A nanobody against a Bacillota adenosylcobinamide kinase

The target was the bifunctional adenosylcobinamide kinase/adenosylcobinamide-phosphate guanylyltransferase from Bacillota, or possibly one domain of it.

Target sequence: MHLIIGGKGQGKLRYALSLGFTQEDVARSLPTNKPILYGLQTLTREDPALTAADIPDCIVICDELGCGVVPMGYEDRAWRERTGRLLCDLAAKAARVDRVFCGIPMRLK

Starting nanobody: QVQLQESGGGLVQAGGSLRLSCAASGIIGSFSFMAWYRQTPGKQRERIAIIGRDGGANYVDSVKGRFTISRDDAKNTMYLQMNSLIPEDTAVYYCNLLPIPPPRPTEFWGRGTQVTVSS

A model of the two together, with the target as the first chain:
């Protein structure tokens, strides 16, 4: 698994495509056989029971949540917590983790 | 460096079958995906199939249901089983590994293997 994280709008998908992939390789929902799963944070909102076992061995792209102001509502806070915990689980099993900041990928693992 | 060797091409009658092989040598541990491409004269090289480490495969519509990609990581080898071949499948077939790290270094392409399908 190759996990790609970073803030919204930091260029994560452009980085993933630069690795030799096209828009045809991008899935936004599960299940998928496509090489890139984009928008994991949206999937965690839609399915609160989503776990690391549900995520295929591919390039996984997720927004970092929890940088900045704490959400006003319980549901947004629970969502941020679920997504953060899932990212920790995925990062532990991933062969590679990159963080994209201002379009610059930095290898974390 | 990684080197790629395609084999298994040849002349076959329409409706026939071929099995292509792609042997990779060198360090391949950073490549999560393996893919088959084909090129006809005067056209750009087209990716027709891709497979991940978990065996998840994806195909272009023109070959779906007829071609099967597989990989054997113990042998550093990928295969393309081509069934129900048609004259439009005539091309040079290439394999490659993904991802290609940025900045984009020279892509590693072998000589390919010619597949010719006669009517």

The starting design sat mostly against target loops and the end of a helix. Its CDR1 residue Phe33 lay against the target's Phe21, Pro35 and Cys58. In CDR3, Leu98 covered target Gly20 and Phe21, Pro99 met Leu19, and Pro102 met Tyr15 and Leu19. Framework Arg47 formed a salt bridge with target Asp25, and CDR2 Asp54 hydrogen-bonded to the backbone of target Asp57. Numbering is sequential along each chain, not an antibody scheme.

All structures and outcomes here were computed rather than measured, and real binding may differ.

Step 1. F33N replaced the binder ring that rested on target Phe21, Pro35 and Cys58. Engineered into the running best, the swap was predicted to loosen binding greatly. The variant had no reliable placement on the target. A small polar amide probably made a poor substitute for a broad ring on this nonpolar patch.

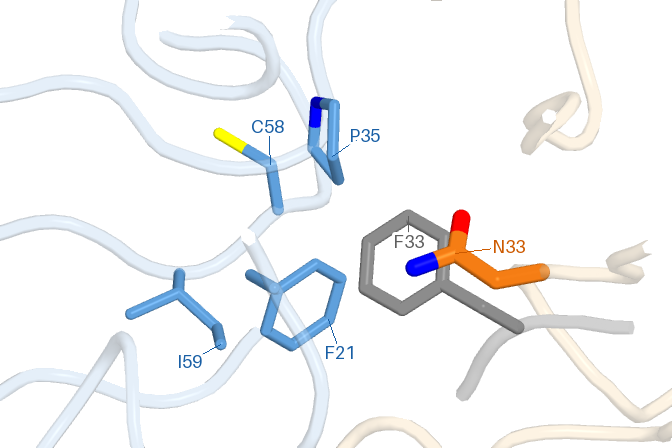
F33N near target Phe21, Pro35, Cys58 and Ile59, with the old side chain gray, the new one orange and the target's residues blue. Dashes in these pictures mark polar contacts in a single prediction; the text follows the consensus of the predictions, so the two can differ.

Step 2. F33M changed the same ring, while P99N replaced the binder proline touching target Leu19. The pair rendered the binder less potent in the prediction, and its position on the target became uncertain. Methionine is nonpolar but lacks a flat face, and asparagine lacks proline's rigidity, so either could have been responsible.

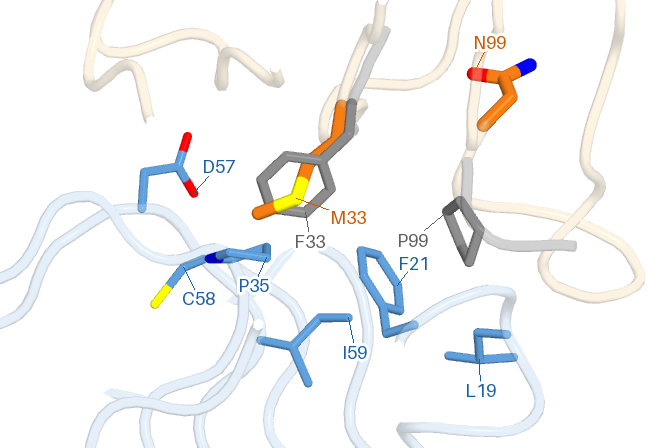
F33M and P99N with target Leu19, Phe21, Pro35 and Cys58.

Step 3. F33L put a branched aliphatic side chain where the ring had met target Phe21, Pro35 and Cys58. As a result, predicted affinity fell sharply, and no trustworthy complex emerged. Hydrophobicity alone was apparently insufficient, which suggested that the patch needed phenylalanine's size or aromatic shape.

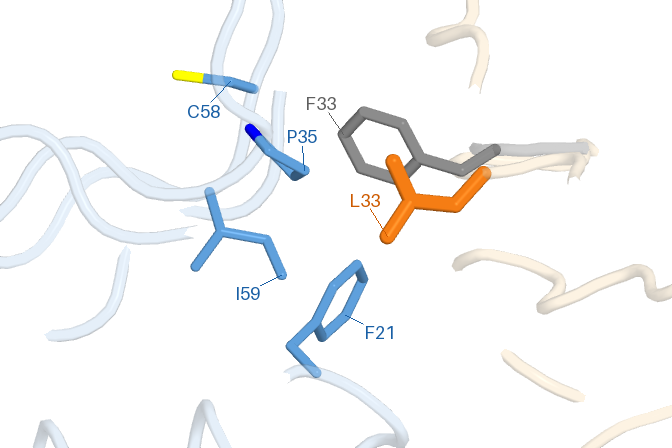
F33L, laid onto the earlier pose, with target Phe21, Pro35, Cys58 and Ile59.

Step 4. L98I altered the binder leucine lying over target Gly20 and Phe21, and R104Q replaced an arginine that only grazed target Ser18. Together they loosened modelled binding, leaving the docking in doubt. Isoleucine branches closer to the backbone and may have fitted less well, but its effect could not be separated from the loss of the arginine.

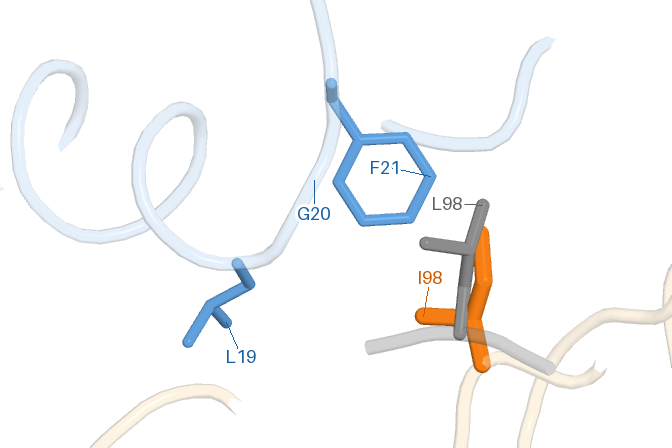
L98I with target Leu19, Gly20 and Phe21.

Step 5. G29A added a methyl group at a CDR1 position with no lasting target contact. It rendered the binder more potent in the prediction and became part of the running best. Ala29 also stayed clear of the target, although binder Ile100 now rested against target Leu19. Alanine may have steadied CDR1 by limiting backbone freedom, but the contacts offered no direct explanation.

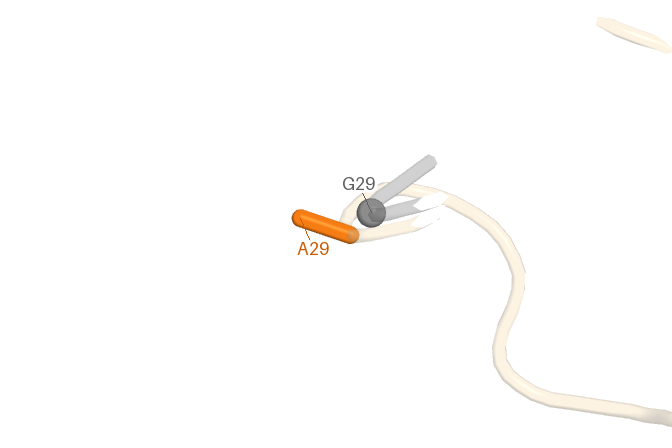
G29A, with no target residue close enough to be drawn.

Step 6. P103R replaced a CDR3 proline that made no consistent contact with the target. As a result, computed affinity decreased greatly. Arg103 found no partner, and binder Ile100 lost its contact with target Leu19. Proline restricts the backbone, so it may have been holding its neighbors in position.

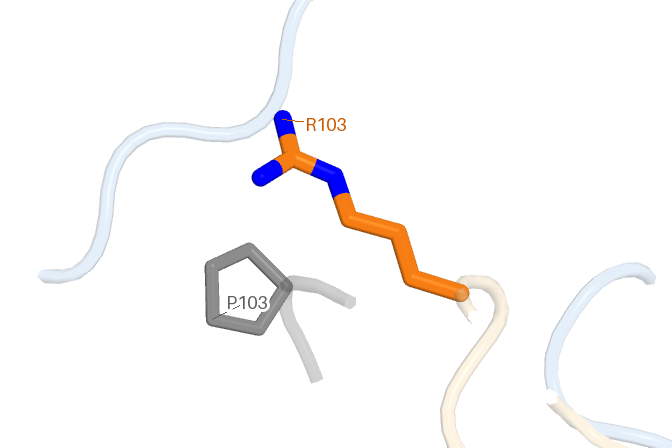
P103R, with the old binder laid onto the new pose and no target residue close enough to be drawn.

Step 7. D54L and N58F both changed CDR2. In the running best, Asp54 only brushed target Pro56 and Asp57, while Asn58 hydrogen-bonded to the backbone of target Asn33. The two swaps were predicted to loosen binding severely, and the complex could not be modelled with confidence. Neither new side chain could hydrogen-bond to exposed backbone, a plausible cost that could not be assigned to one of them.

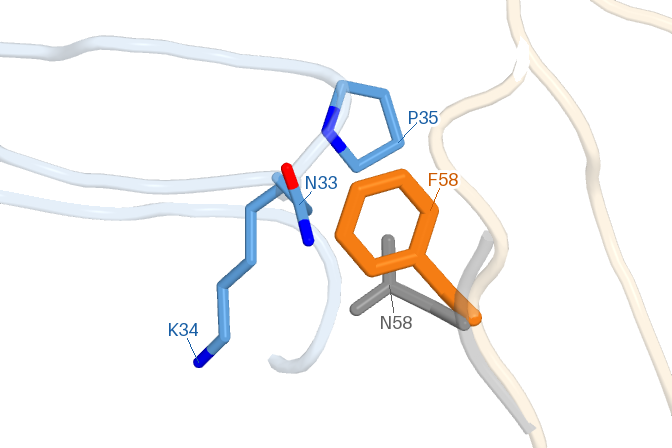
N58F, laid onto the earlier pose, with target Asn33, Lys34 and Pro35.

Step 8. F33P removed the binder ring from target Phe21, Pro35 and Cys58, and P103K replaced the CDR3 proline that stood apart from the target. They rendered the binder far less potent in the prediction, with no dependable docking. Both positions had already proved sensitive alone, so lost ring contact and altered loop shape may both have contributed.

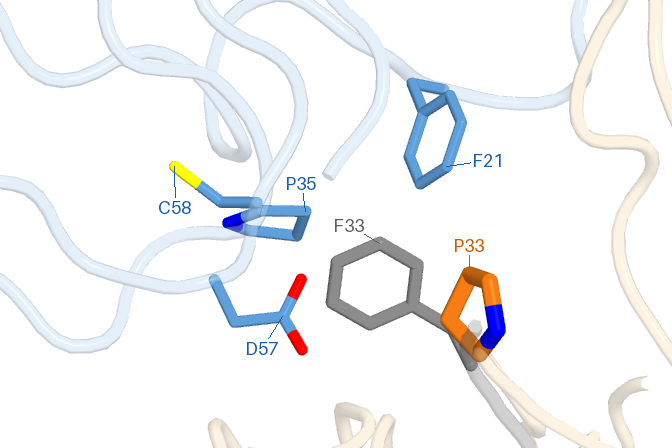
F33P, laid onto the earlier pose, with target Phe21, Pro35, Asp57 and Cys58.

Step 9. N58H changed the binder asparagine that bonded to the backbone of target Asn33. As a result, predicted affinity dropped steeply. His58 leaned on target Lys34 without that bond, while binder Pro99 lost contact with target Phe21 and Ile100 with Leu19. The bulkier ring may have nudged the nanobody enough to disturb CDR3.

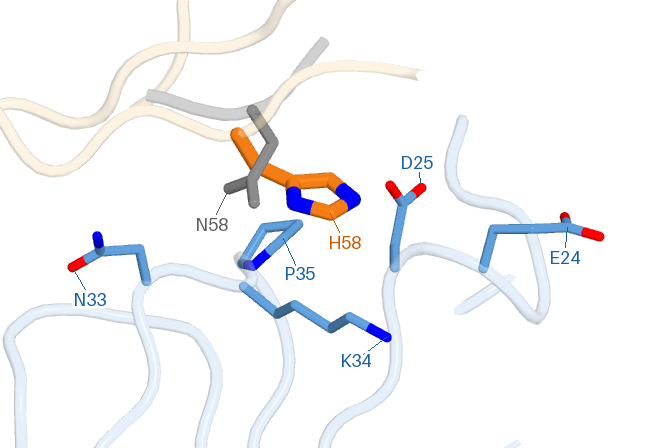
N58H with target Glu24, Asp25, Asn33, Lys34 and Pro35.

Step 10. L98R and P99Q replaced the binder leucine over target Gly20 and Phe21 and the proline against Leu19 and Phe21. Engineered into the running best, they loosened predicted binding. Arg98 kept the leucine's partners and hydrogen-bonded to the Gly20 backbone, but Gln99 made no stable contact. The nanobody shifted, bringing its Phe31 against target Met1, His2 and Asp57. Binder Ile100 lost a backbone hydrogen bond to target Leu19, and Pro102 also left that residue. The new contacts apparently could not compensate for the weaker hold on Leu19.

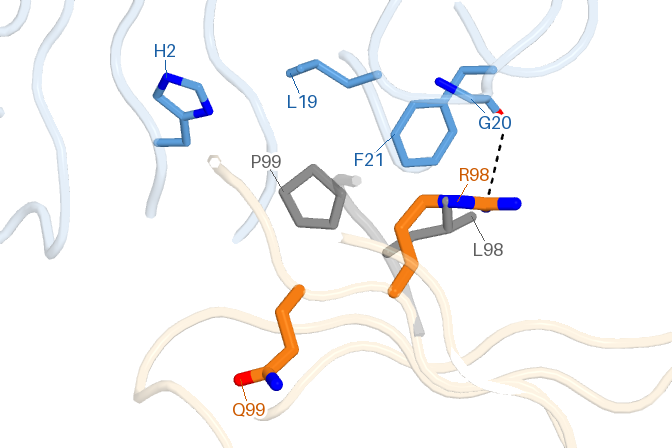
L98R and P99Q with target His2, Leu19, Gly20 and Phe21.

Step 11. G52R placed a long side chain at a CDR2 glycine that had no persistent target contact. It rendered the binder far more potent in the prediction and joined G29A in the running best. Arg52 hydrogen-bonded to the backbones of target Thr32 and Lys34 and lay against Asn33, Pro56 and Cys58. Binder Phe33 gained contact with target Ile59, and Asp54 settled against target Asp57, bonding to its backbone, although Asn58 lost its bond to target Asn33. Arginine probably filled unused space between the target's loops, where its guanidinium could donate hydrogen bonds to backbone carbonyls.

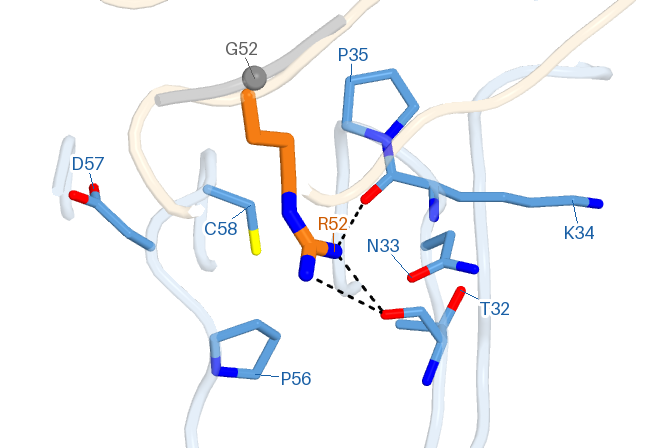
G52R with target Thr32, Asn33, Lys34, Pro35, Pro56, Asp57 and Cys58.

Step 12. P103R was tried in the design now carrying Arg52, where Pro103 still had no regular target contact. As a result, modelled affinity decreased. Arg103 sat near target Arg96, so repulsion may have contributed. That pairing had not appeared in step 6, however, and loss of proline's backbone restraint was the explanation that fitted both.

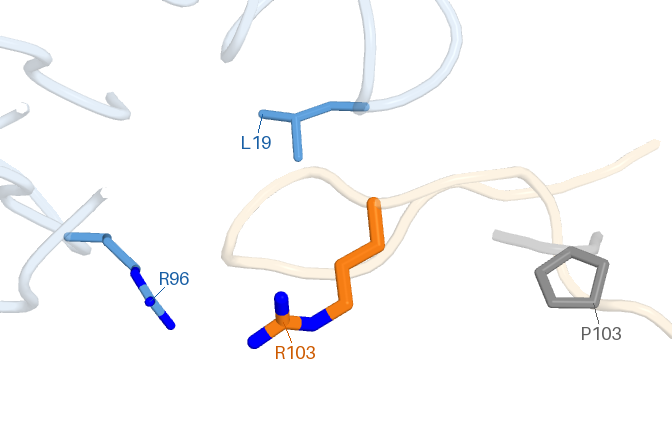
P103R, with the old binder laid onto the new pose, near target Leu19 and Arg96.

Step 13. D54S shortened the binder aspartate that touched target Asp57 and bonded to its backbone. The swap was predicted to loosen binding greatly. Ser54 fell out of contact, and binder Arg52 lost target Pro56 and Cys58, although Asn58 gained contact with target Lys34. Serine was probably too short to make the bond, which may also have helped seat Arg52.

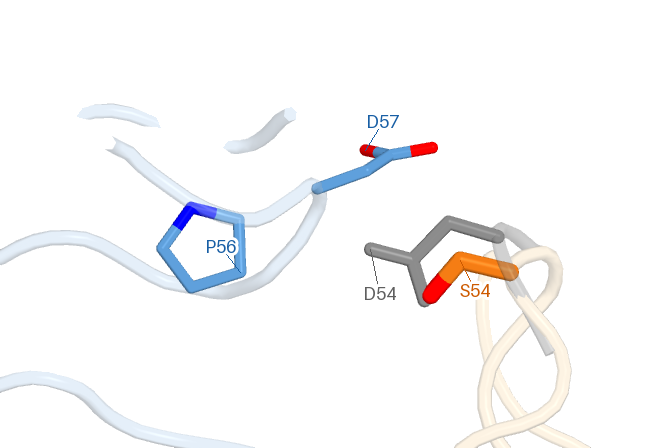
D54S with target Pro56 and Asp57.

Step 14. N58T changed a binder asparagine that now only skimmed target Asn33 and Lys34, and E107Q neutralized a CDR3 glutamate with no sustained target contact. The pair rendered the binder more potent in the prediction, and both were carried forward. Thr58 sat against target Asn33 and Lys34, while Gln107 stayed off the interface. Compact threonine may have fitted that loop better, but the charge change could also have helped.

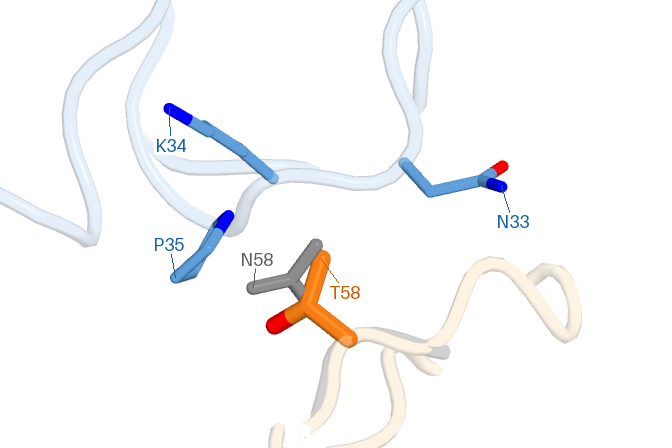
N58T with target Asn33, Lys34 and Pro35.

Step 15. T58H replaced the binder threonine resting on target Asn33 and Lys34. As a result, predicted affinity decreased. His58 kept Lys34 and hydrogen-bonded to the backbone of target Glu24, and binder Arg47 gained a bond to the backbone of target Gly20. Contact with target Asn33 was lost, however, as in step 9. A close fit to that loop seemed to matter more than additional hydrogen bonds.

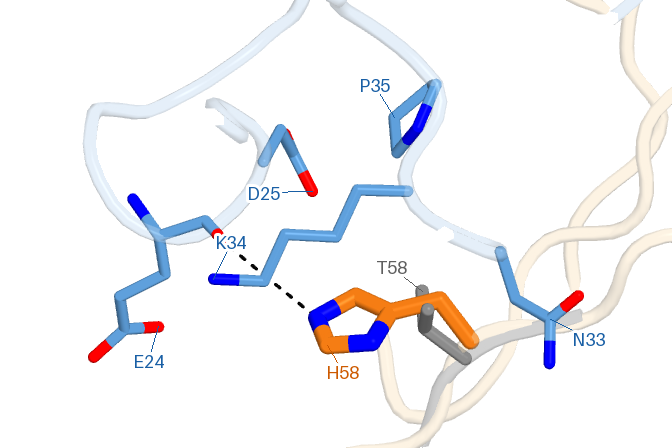
T58H with target Glu24, Asp25, Asn33, Lys34 and Pro35.

Step 16. D54E added one methylene to the binder aspartate bonded to the backbone of target Asp57. Engineered into the running best, it loosened computed binding greatly. Glu54 still touched Asp57 but lost the bond and brought the two negative charges close, while binder Arg53 gained a salt bridge to Asp57. With serine apparently too short and glutamate too long, the site seemed to need aspartate's particular reach.

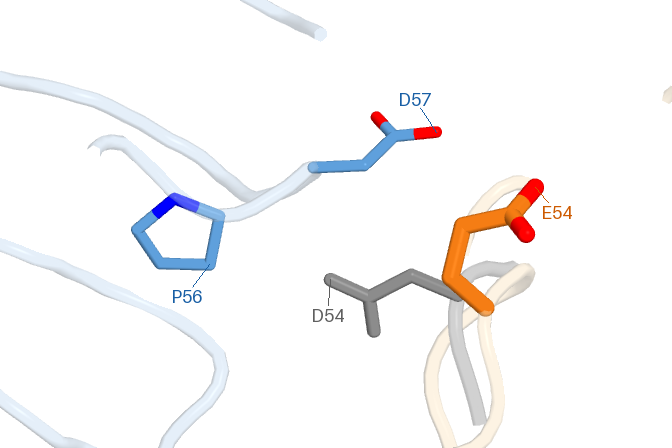
D54E with target Pro56 and Asp57.

The best design overall came from step 14 and carried G29A, G52R, N58T and E107Q. It was predicted to bind far better than the start, with a confidently modelled interface.

Final nanobody: QVQLQESGGGLVQAGGSLRLSCAASGIIASFSFMAWYRQTPGKQRERIAIIRRDGGATYVDSVKGRFTISRDDAKNTMYLQMNSLIPEDTAVYYCNLLPIPPPRPTQFWGRGTQVTVSS

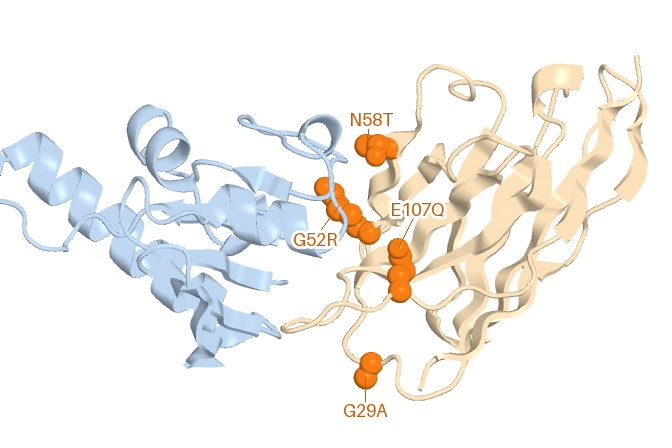
The final complex, with the target pale blue, the binder pale orange and the side chains that differ from the start as orange spheres.

The predictions favored a binder that covered the target's nonpolar surface and bonded to the loop backbone beside it. Binder Phe33 supplied an aromatic ring for target Phe21, Pro35, Cys58 and Ile59, with Ile50 alongside. In CDR2, they favored a long hydrogen-bond donor, Arg52, for the backbones of target Thr32 and Lys34, and a short acceptor, Asp54, for that of target Asp57. Compact Thr58 suited target Asn33 and Lys34, though it arrived together with Gln107. Nonpolar Leu98, Pro99, Ile100 and Pro102 in CDR3 covered target Leu19 through Phe21, and binder Arg47 kept its salt bridge to target Asp25, although it was never varied. Away from direct contact, Ala29 and Pro103 were preferred, perhaps for loop shape.

The predictions argued against giving up the ring at binder position 33, changing the side-chain length at 54, placing a bulky ring at 58, exchanging Pro103 for a basic residue, or loosening CDR3's hold on target Leu19.